# Substitutions in a minibinder against an exonuclease domain-containing protein

The target is an exonuclease domain-containing protein from Candidatus Absconditabacteria.

Target sequence: MIVVDIEATGLDPQTCSILSIGAISLNKPEKTFYGECKIWDGANYTQEALDINGFSIEEITDNSKQSEIKLMKKFLSWLEQFDEKIIAGQHPHALDVPIMKEACKRGGINYPLTQKTVDLHACFYYYLISNGEDIPIKEDGNSDISLDSIATYFNLGEEPQPHNALTGAKYEAECFSRIFYGKNLLPEFS

Starting binder sequence: DLLSAFYKVARKVMKKKGGSFRHLIKRFYIFVYFNKKKKGNDGLSAEQIALTAKMYAAAKAYVDTGDEKYLKEFKELAKEFVRKYAN

The two are predicted to dock like this:
């Protein structure tokens, strides 16, 4: 299982650009990936998205950085070392997978994985049920489970610095390890 | 405007503290983004604007003073916003 976190210039897969990809193998957590890219020509971006992701306009337009498709090809190549390439994270089928699929399409390659992913929210929902615990529900009937609530439940503390897609993926991977195995995965969360 | 000022200050806080806090502000951003798409503007209610203004004031106070009580206040206000409005 490969835990992935993506930083992008927006939430519309057809118009946004990937800015960075972070990934970690849950089964072999020493195997990590981190890469950044510049935006593709004509990509939509907003100052709000850049502020949230911690990038500047100068950084995302830096011509010394690799292209989005070069980053995608490096990530897909890195995945080939694993027999199991199942993507995991926070709702990856709704955000990360569509963004990666559109990036591959722009670059003239097929995205080789399916939309079958492992969702952290769904795993923690099951974890609570299996332990006989109540599901936190908002007054409107929606789930109150979030990455923050999962991390608080396991007393993980704050995400370690630097705050990027790799440290984000590691934070989520620690949550998965606590849910699946009841074990600390990474030394920074011990 | 309020949202632009908020994101600029929130960026400064996230550079120092990140973590669960960064994910909380991302959920706020996602809510505002899709709310704009639905309504064709920011479309925030008076209650949502008032809470965002409180979040901004706490975040700015933290940046200006370094006092951790304002960071705690900002986090609790952001949790309240996300719990009440963001799905």
């Amino acid at each position: 299982m490969i835990v992935v976190d993506i930083e992008a210039t927006g939430l519309d897969p057809q118009t946004c650009s990937i800015l960075s990809i972070g990934a970690i193998s849950l089964n072999k957590p020493e195997k990590t990936f981190y890469g950044e890219c510049k935006i593709w020509d004509g990509a939509n971006y907003t100052q709000e998205a850049l502020d949230i992701n911690g990038f500047s306009i100068e950084e995302i337009t830096d011509n010394s950085k690799q292209s989005e498709i070069k980053l995608m090809k490096k990530f897909l190549s890195w995945l080939e070392q694993f027999d199991e390439k199942i993507i995991a994270g926070q709702h990856p089928h709704a955000l990360d997978v569509p963004i990666m699929k559109e990036a591959c399409k722009r670059g003239g390659i097929n995205y080789p994985l399916t939309q079958k992913t492992v969702d952290l929210h769904a795993c923690f929902y099951y974890y609570l049920i299996s332990n006989g615990e109540d599901i936190p529900i908002k007054e409107d009937g929606n789930s109150d489970i979030s990455l923050d609530s999962i991390a608080t439940y396991f007393n993980l503390g704050e995400e370690p610095q630097p705050h990027n897609a790799l440290t984000g993926a590691k934070y989520e991977a620690e949550c998965f390890s606590r849910i699946f195995y009841g074990k600390n995965l990474l030394p920074e969360f011990s | 405007d309020l949202l632009s000022a908020f994101y600029k200050v929130a960026r400064k806080v996230m550079k120092k503290k990140g973590g669960s806090f960064r994910h909380l502000i991302k959920r706020f951003y996602i809510f505002v983004y899709f709310n704009k798409k639905k309504k064709g503007n920011d479309g925030l209610s008076a209650e949502q604007i008032a809470l965002t203004a409180k979040m901004y004031a706490a975040a700015k106070a933290y940046v200006d003073t370094g006092d951790e009580k304002y960071l705690k206040e900002f986090k609790e206000l952001a949790k309240e916003f996300v719990r009440k409005y963001a799905n």

Nothing here is measured; every structure and every effect on binding is a prediction.

## Helices 1 and 2 and the chain's end

With G19R and H23R, the predicted association with the target deteriorates sharply relative to the starting binder, which is the parent until a design improves on it. In the parent, loop residue G19 skims target E158, E159 and H163, while H23 on helix 2 rests against target L147 and Y171 and hydrogen bonds to E159. The design has no reliable bound structure. Long arginines may crowd this spot despite the acidic residues nearby.

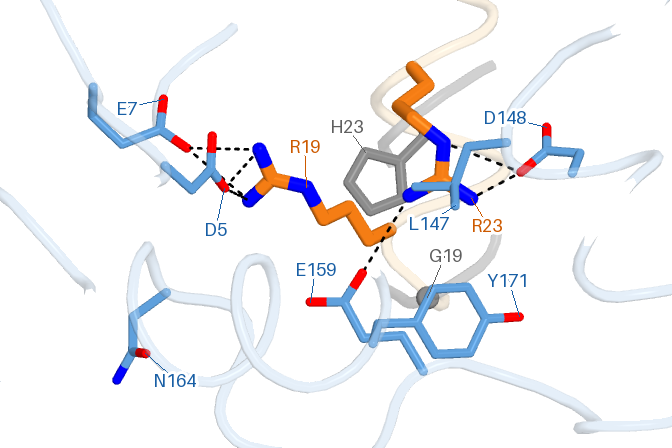
G19R and H23R near target L147, E159 and Y171, with old side chains gray, new ones orange and target residues blue. Throughout, dashed lines are the polar contacts of just the one model drawn; the text follows the consensus of the predictions, so the two can differ.

The design with K15Q and I25K behaves as a severely compromised binder in the prediction. The parent's K15 lightly touches target Q161 and H163, and its I25 grazes target I52. The new contacts are uncertain, but a charged lysine beside that hydrophobic isoleucine is a plausible cost.

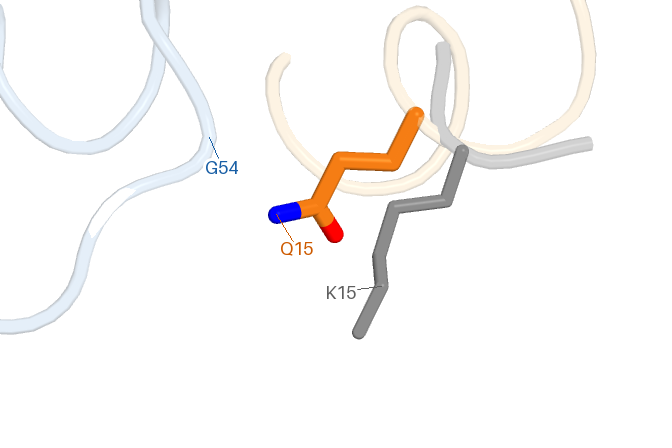
K15Q near target G54, superimposed on the parent's pose.

The sequence containing K16E and Y29F is predicted to bind far more loosely. Binder K16 only brushes target Q161, whereas binder Y29 nestles among target L11, E48, A49 and I52. Phenylalanine keeps the ring without its hydroxyl, and glutamate reverses a charge. With no dependable model of the complex, the contacts leave the loss unexplained.

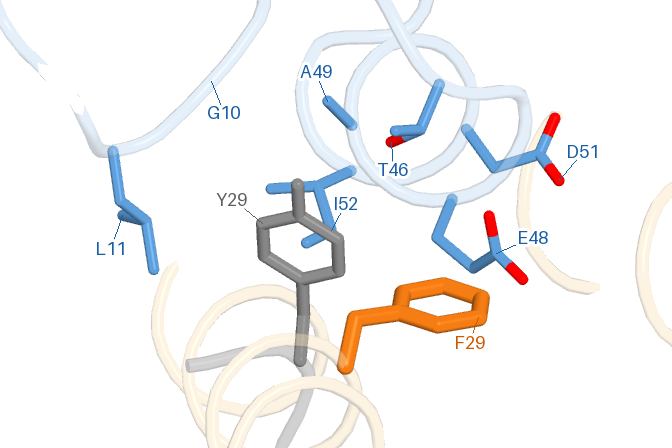
Y29F among target L11, E48, A49 and I52.

Compared with the parent, the design with I25T and Y33S has worse predicted binding. T25 sits more firmly against target I52 than isoleucine does, but S33 scarcely reaches target L11, which the parent's tyrosine covers. Losing that hydrophobic cover may be the larger cost.

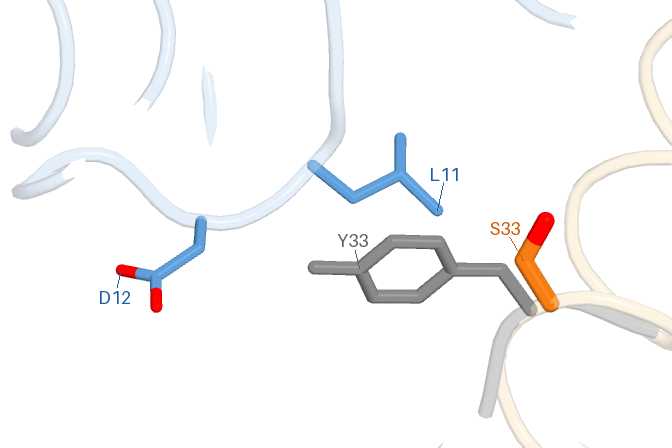
Y33S beside target L11 and D12.

Under I30N and N87H, modelled binding is worse. N30 still meets target L11, but offers a polar amide to a nonpolar side chain. At the binder's end, H87 loses the asparagine's hydrogen bond to target N142. Either change could outweigh a new bond from the binder's M14 backbone to target H163.

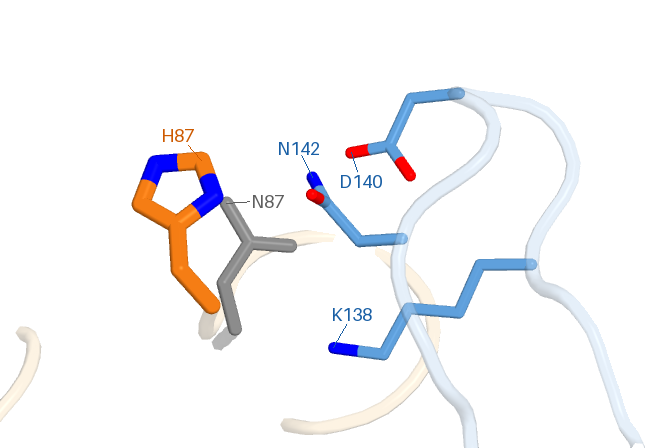
N87H near target K138, D140 and N142.

The bottom line on M14G and K17R is much poorer predicted binding. In the parent, M14 leans on target I52, and loop residue K17 has only glancing contact with target E158 and H163. The design cannot be placed reliably. Glycine removes a hydrophobic side chain and tends to loosen helices, making it the likelier cause.

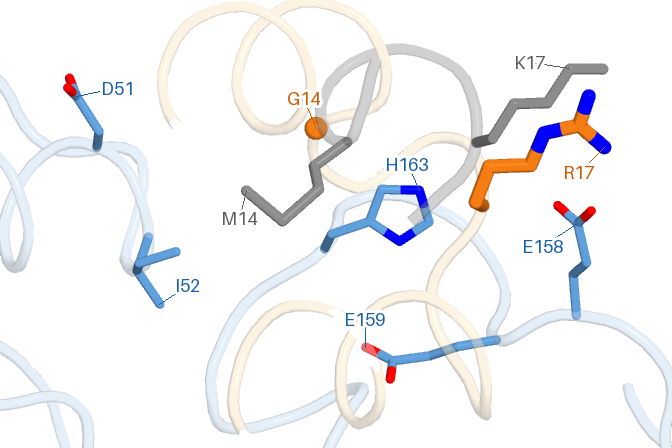
M14G and K17R near target I52, E158 and H163, superimposed on the parent's pose.

With F21L and I30V, the predicted association improves. Neither residue at binder position 21 makes a lasting target contact. V30 keeps the contact with target L11 and, unlike asparagine, stays nonpolar, while binder N87 gains a hydrogen bond to target K138. Helix 2 may settle better with smaller hydrophobic residues, though neither substitution can be credited alone. This design becomes the parent.

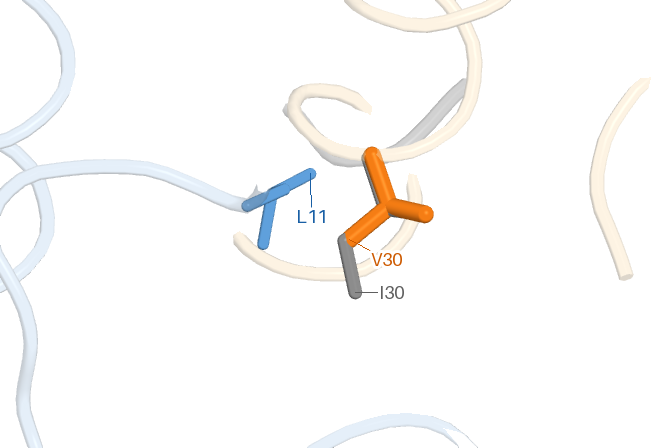
I30V beside target L11.

## Helix 4 and the face of helix 1

The design with V82D and R83H is modelled as a greatly compromised binder. The parent's V82 hydrogen bonds through its backbone to target K138, and its R83 grazes target K138 and D144. No trustworthy complex emerges. Adding an acid while removing a positive neighbour could leave helix 4 too negative beside target D144.

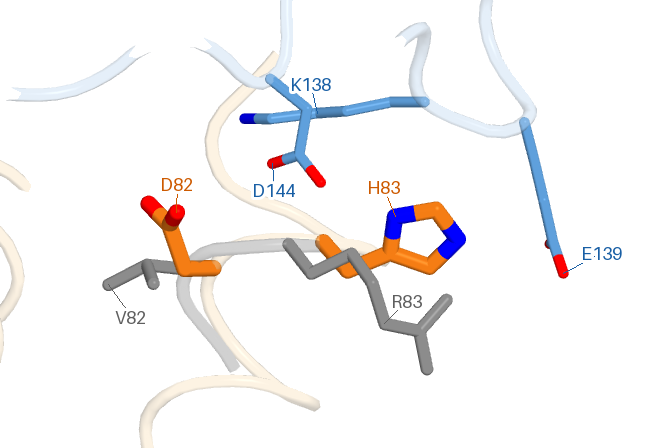
V82D and R83H near target K138, E139 and D144, superimposed on the parent's pose.

The sequence containing Y7F and V82D is predicted to bind more tightly. F7 on helix 1 keeps a ring against target E48, though its contact with I52 recedes in this model. D82 retains the backbone bond to target K138 despite the like charge of target D144. Binder M14 and R22 gain hydrogen bonds to target H163 and N164, respectively, while binder N87 loses its bond to target K138. V82D is thus tolerable here, suggesting that the previous loss involves R83H or that pairing. Both substitutions carry forward.

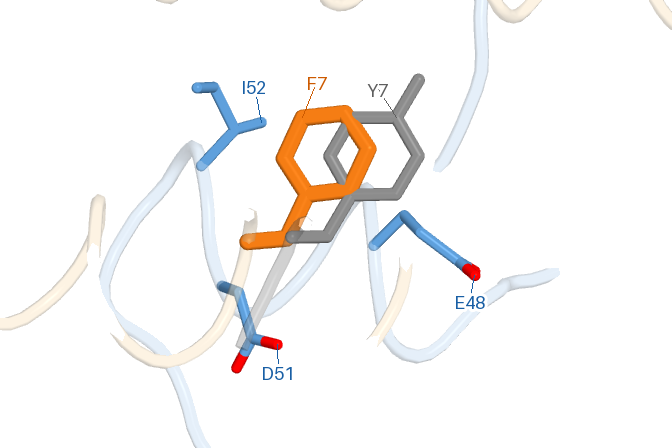
Y7F beside target E48, D51 and I52.

Set against this new parent, the design with K79R and R83Q has better computed binding. K79 hardly reaches target D148, whereas R79 lies against it and forms a salt bridge. Q83 stays as peripheral as the arginine it replaces, and binder H23 loses its hydrogen bond to target E159. Arginine's longer reach at position 79 is the most plausible source of the gain. This design becomes the parent.

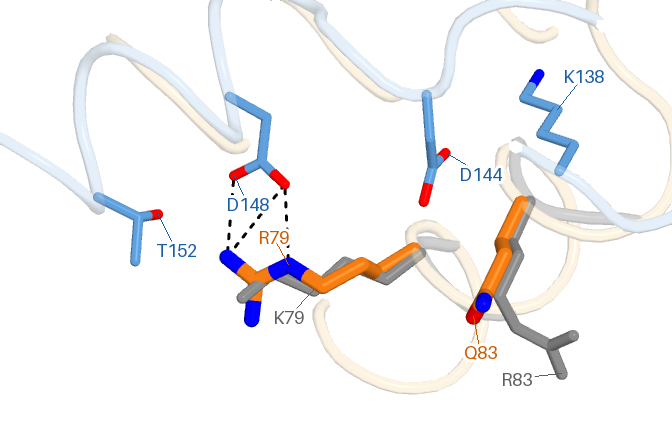
K79R and R83Q near target K138, D144, D148 and T152.

Under F7S and N87G, predicted binding is far worse. In the current parent, F7 covers both target E48 and I52, while N87 only skirts target K138, D140 and N142. The design's placement is uncertain, but serine is probably too small and polar to replace the ring.

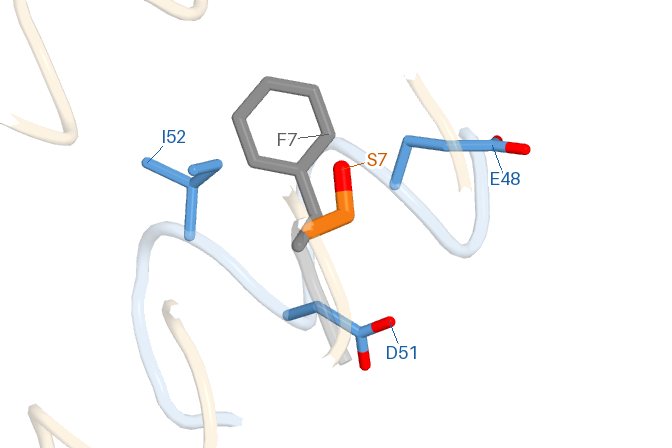
F7S beside target E48, D51 and I52.

## Helix 2, its flanking contacts and the loops

For I25Y and A86D, the prediction is much poorer binding. The parent's I25 now fits against target I52, a contact that tyrosine largely loses. D86 keeps a backbone bond to target K138 and adds a salt bridge with it. Hydrogen bonds around binder residues 18 to 20 rearrange, and S20 releases target D148. The bulky ring may displace helix 2 at a cost the salt bridge cannot repay.

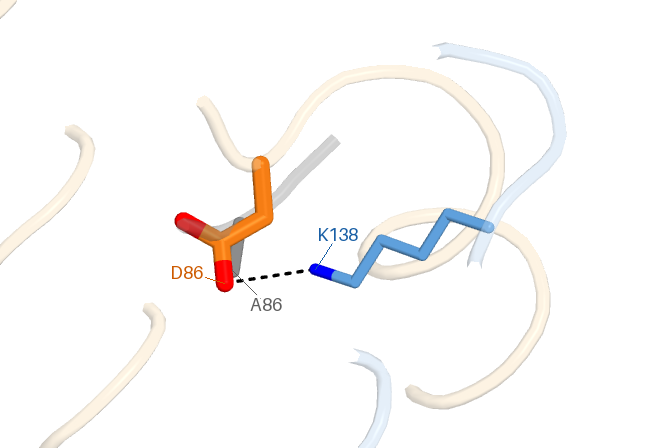
A86D beside target K138.

With R11F and N87R, the modelled association deteriorates greatly. Binder R11 forms a salt bridge with target D51 and hydrogen bonds to the backbone of target G54 and F55. Phenylalanine still touches D51 and G54 but supplies none of that polar bonding, which probably drives the loss. R87 merely brushes target K138. Binder residues 18 to 20 also lose backbone bonds, although H23 regains its bond to target E159.

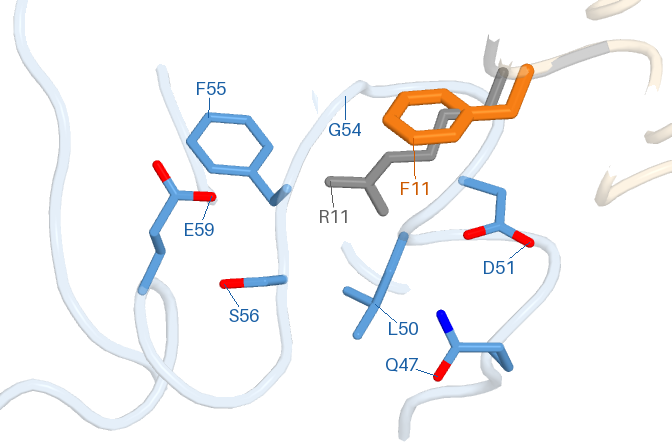
R11F near target D51, G54 and F55.

The design with F7V and M14L behaves as a much weaker binder in the prediction. Both parent residues press against target I52, with F7 also covering target E48 and the M14 backbone bonding to target H163. The new contacts cannot be resolved. Both replacements are nonpolar, so side-chain length and shape appear to matter as well as hydrophobicity.

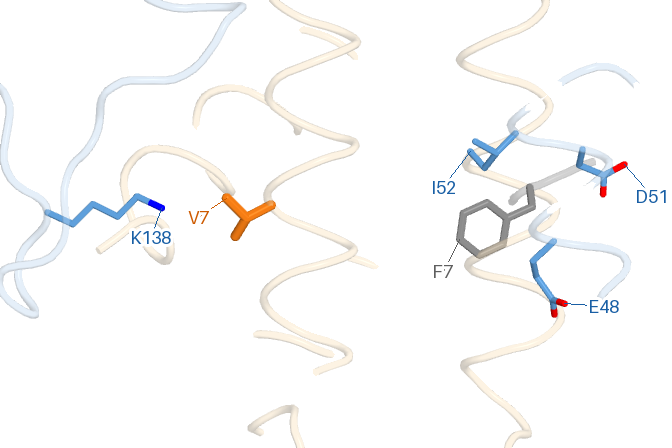
F7V near target E48, D51 and I52, superimposed on the parent's pose.

The sequence containing S20V and R79D is expected to bind far more loosely. Both parent residues engage target D148, S20 through a hydrogen bond and R79 through a salt bridge. There is no reliable bound model, but valine lacks the hydroxyl and aspartate would set acid against acid, so both may undermine the same site.

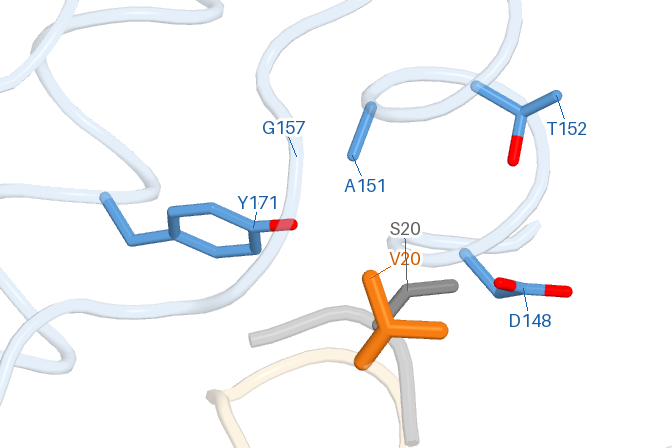
S20V near target D148, T152 and Y171.

Against the parent, the design with L24Y and N87D is judged far worse in predicted binding. Binder L24 rests on target D148, and binder N87 lies loosely by target K138, D140 and N142. The design finds no convincing placement. Tyrosine might crowd target D148, or the new aspartate might repel target D140.

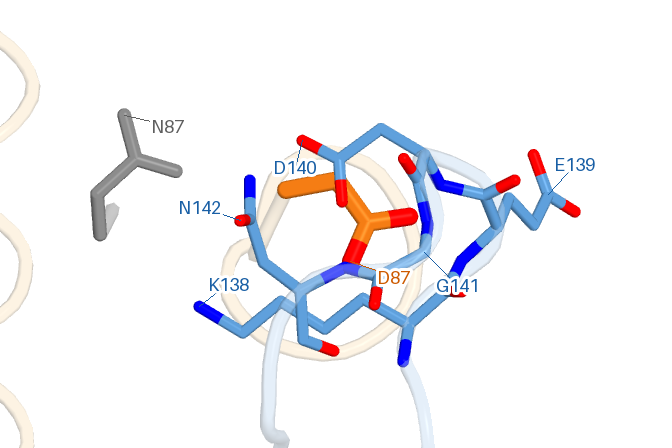
N87D near target K138, D140 and N142, superimposed on the parent's pose.

Under G18Y and Y33F, computed binding is much worse. The parent's G18 backbone hydrogen bonds to target E158, and its Y33 covers target L11. The new geometry is uncertain. Phenylalanine preserves the ring, so suspicion falls more on replacing glycine, which may allow a turn that tyrosine cannot easily adopt.

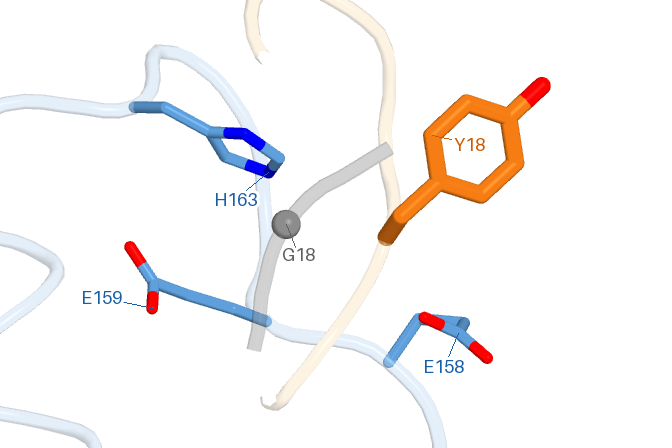
G18Y near target E158, E159 and H163.

The bottom line on R79F and N87D is far poorer predicted binding. F79 loses the salt bridge to target D148 and finds no stable partner, while D87 stays marginal. Binder M14, K15 and G18 lose backbone bonds, and new hydrogen bonds from binder S4 to target E48 and binder S20 to target E158 apparently fail to compensate. This fits a need for arginine at position 79, though N87D may contribute.

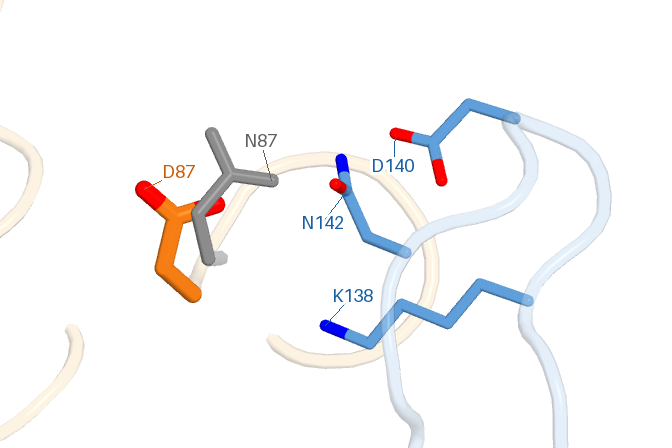
N87D beside target K138, D140 and N142.

## The whole interface

The best design is the one made by adding K79R and R83Q to Y7F, F21L, I30V and V82D. Its predicted binding is far better than the starting binder's, and its interface is modelled with confidence.

Final binder sequence: DLLSAFFKVARKVMKKKGGSLRHLIKRFYVFVYFNKKKKGNDGLSAEQIALTAKMYAAAKAYVDTGDEKYLKEFKELAREFDQKYAN

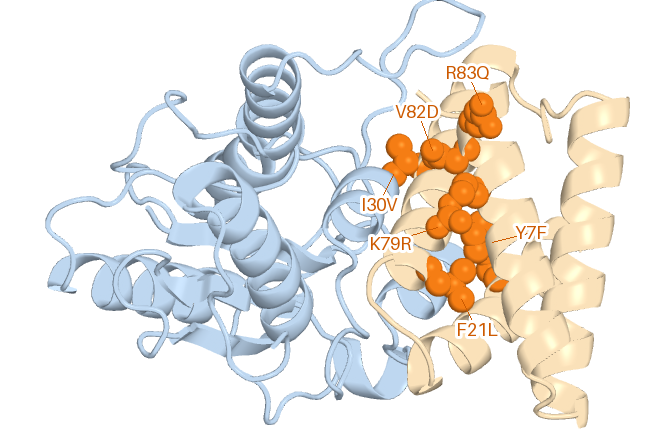
The final complex, with the target pale blue, the binder pale orange and side chains that differ from the start as orange spheres.

Because substitutions come in pairs, preferences at single positions are inferences. The predictions favor nonpolar cover over target L11 and I52. The binder supplies it with an aromatic ring at 7, methionine at 14, isoleucine at 25, a small hydrophobic residue such as valine at 30, and the rings of Y29, Y33 and F34.

For the target's acids, the predictions favor well-placed positive side chains and hydrogen bond donors: binder R11 for target D51, binder R22 and K26 for target E7, and binder R79 and S20 for target D148. They also favor keeping the binder's glycines at 18 and 19, whose backbones meet target E158 and E159, and its H23 and L24 against target L147 and D148. Binder positions 82 and 86 hold target K138 through their backbones.

The predictions argue against shrinking binder residues 7, 14 or 33, adding bulk at 18 to 20 or 23 to 25, placing polar side chains at 25 or 30, and removing the arginines at 11 or 79. Every design that replaces binder N87 also fares worse, though always alongside another plausible cause. A new salt bridge appears worthwhile only when the surrounding fit survives.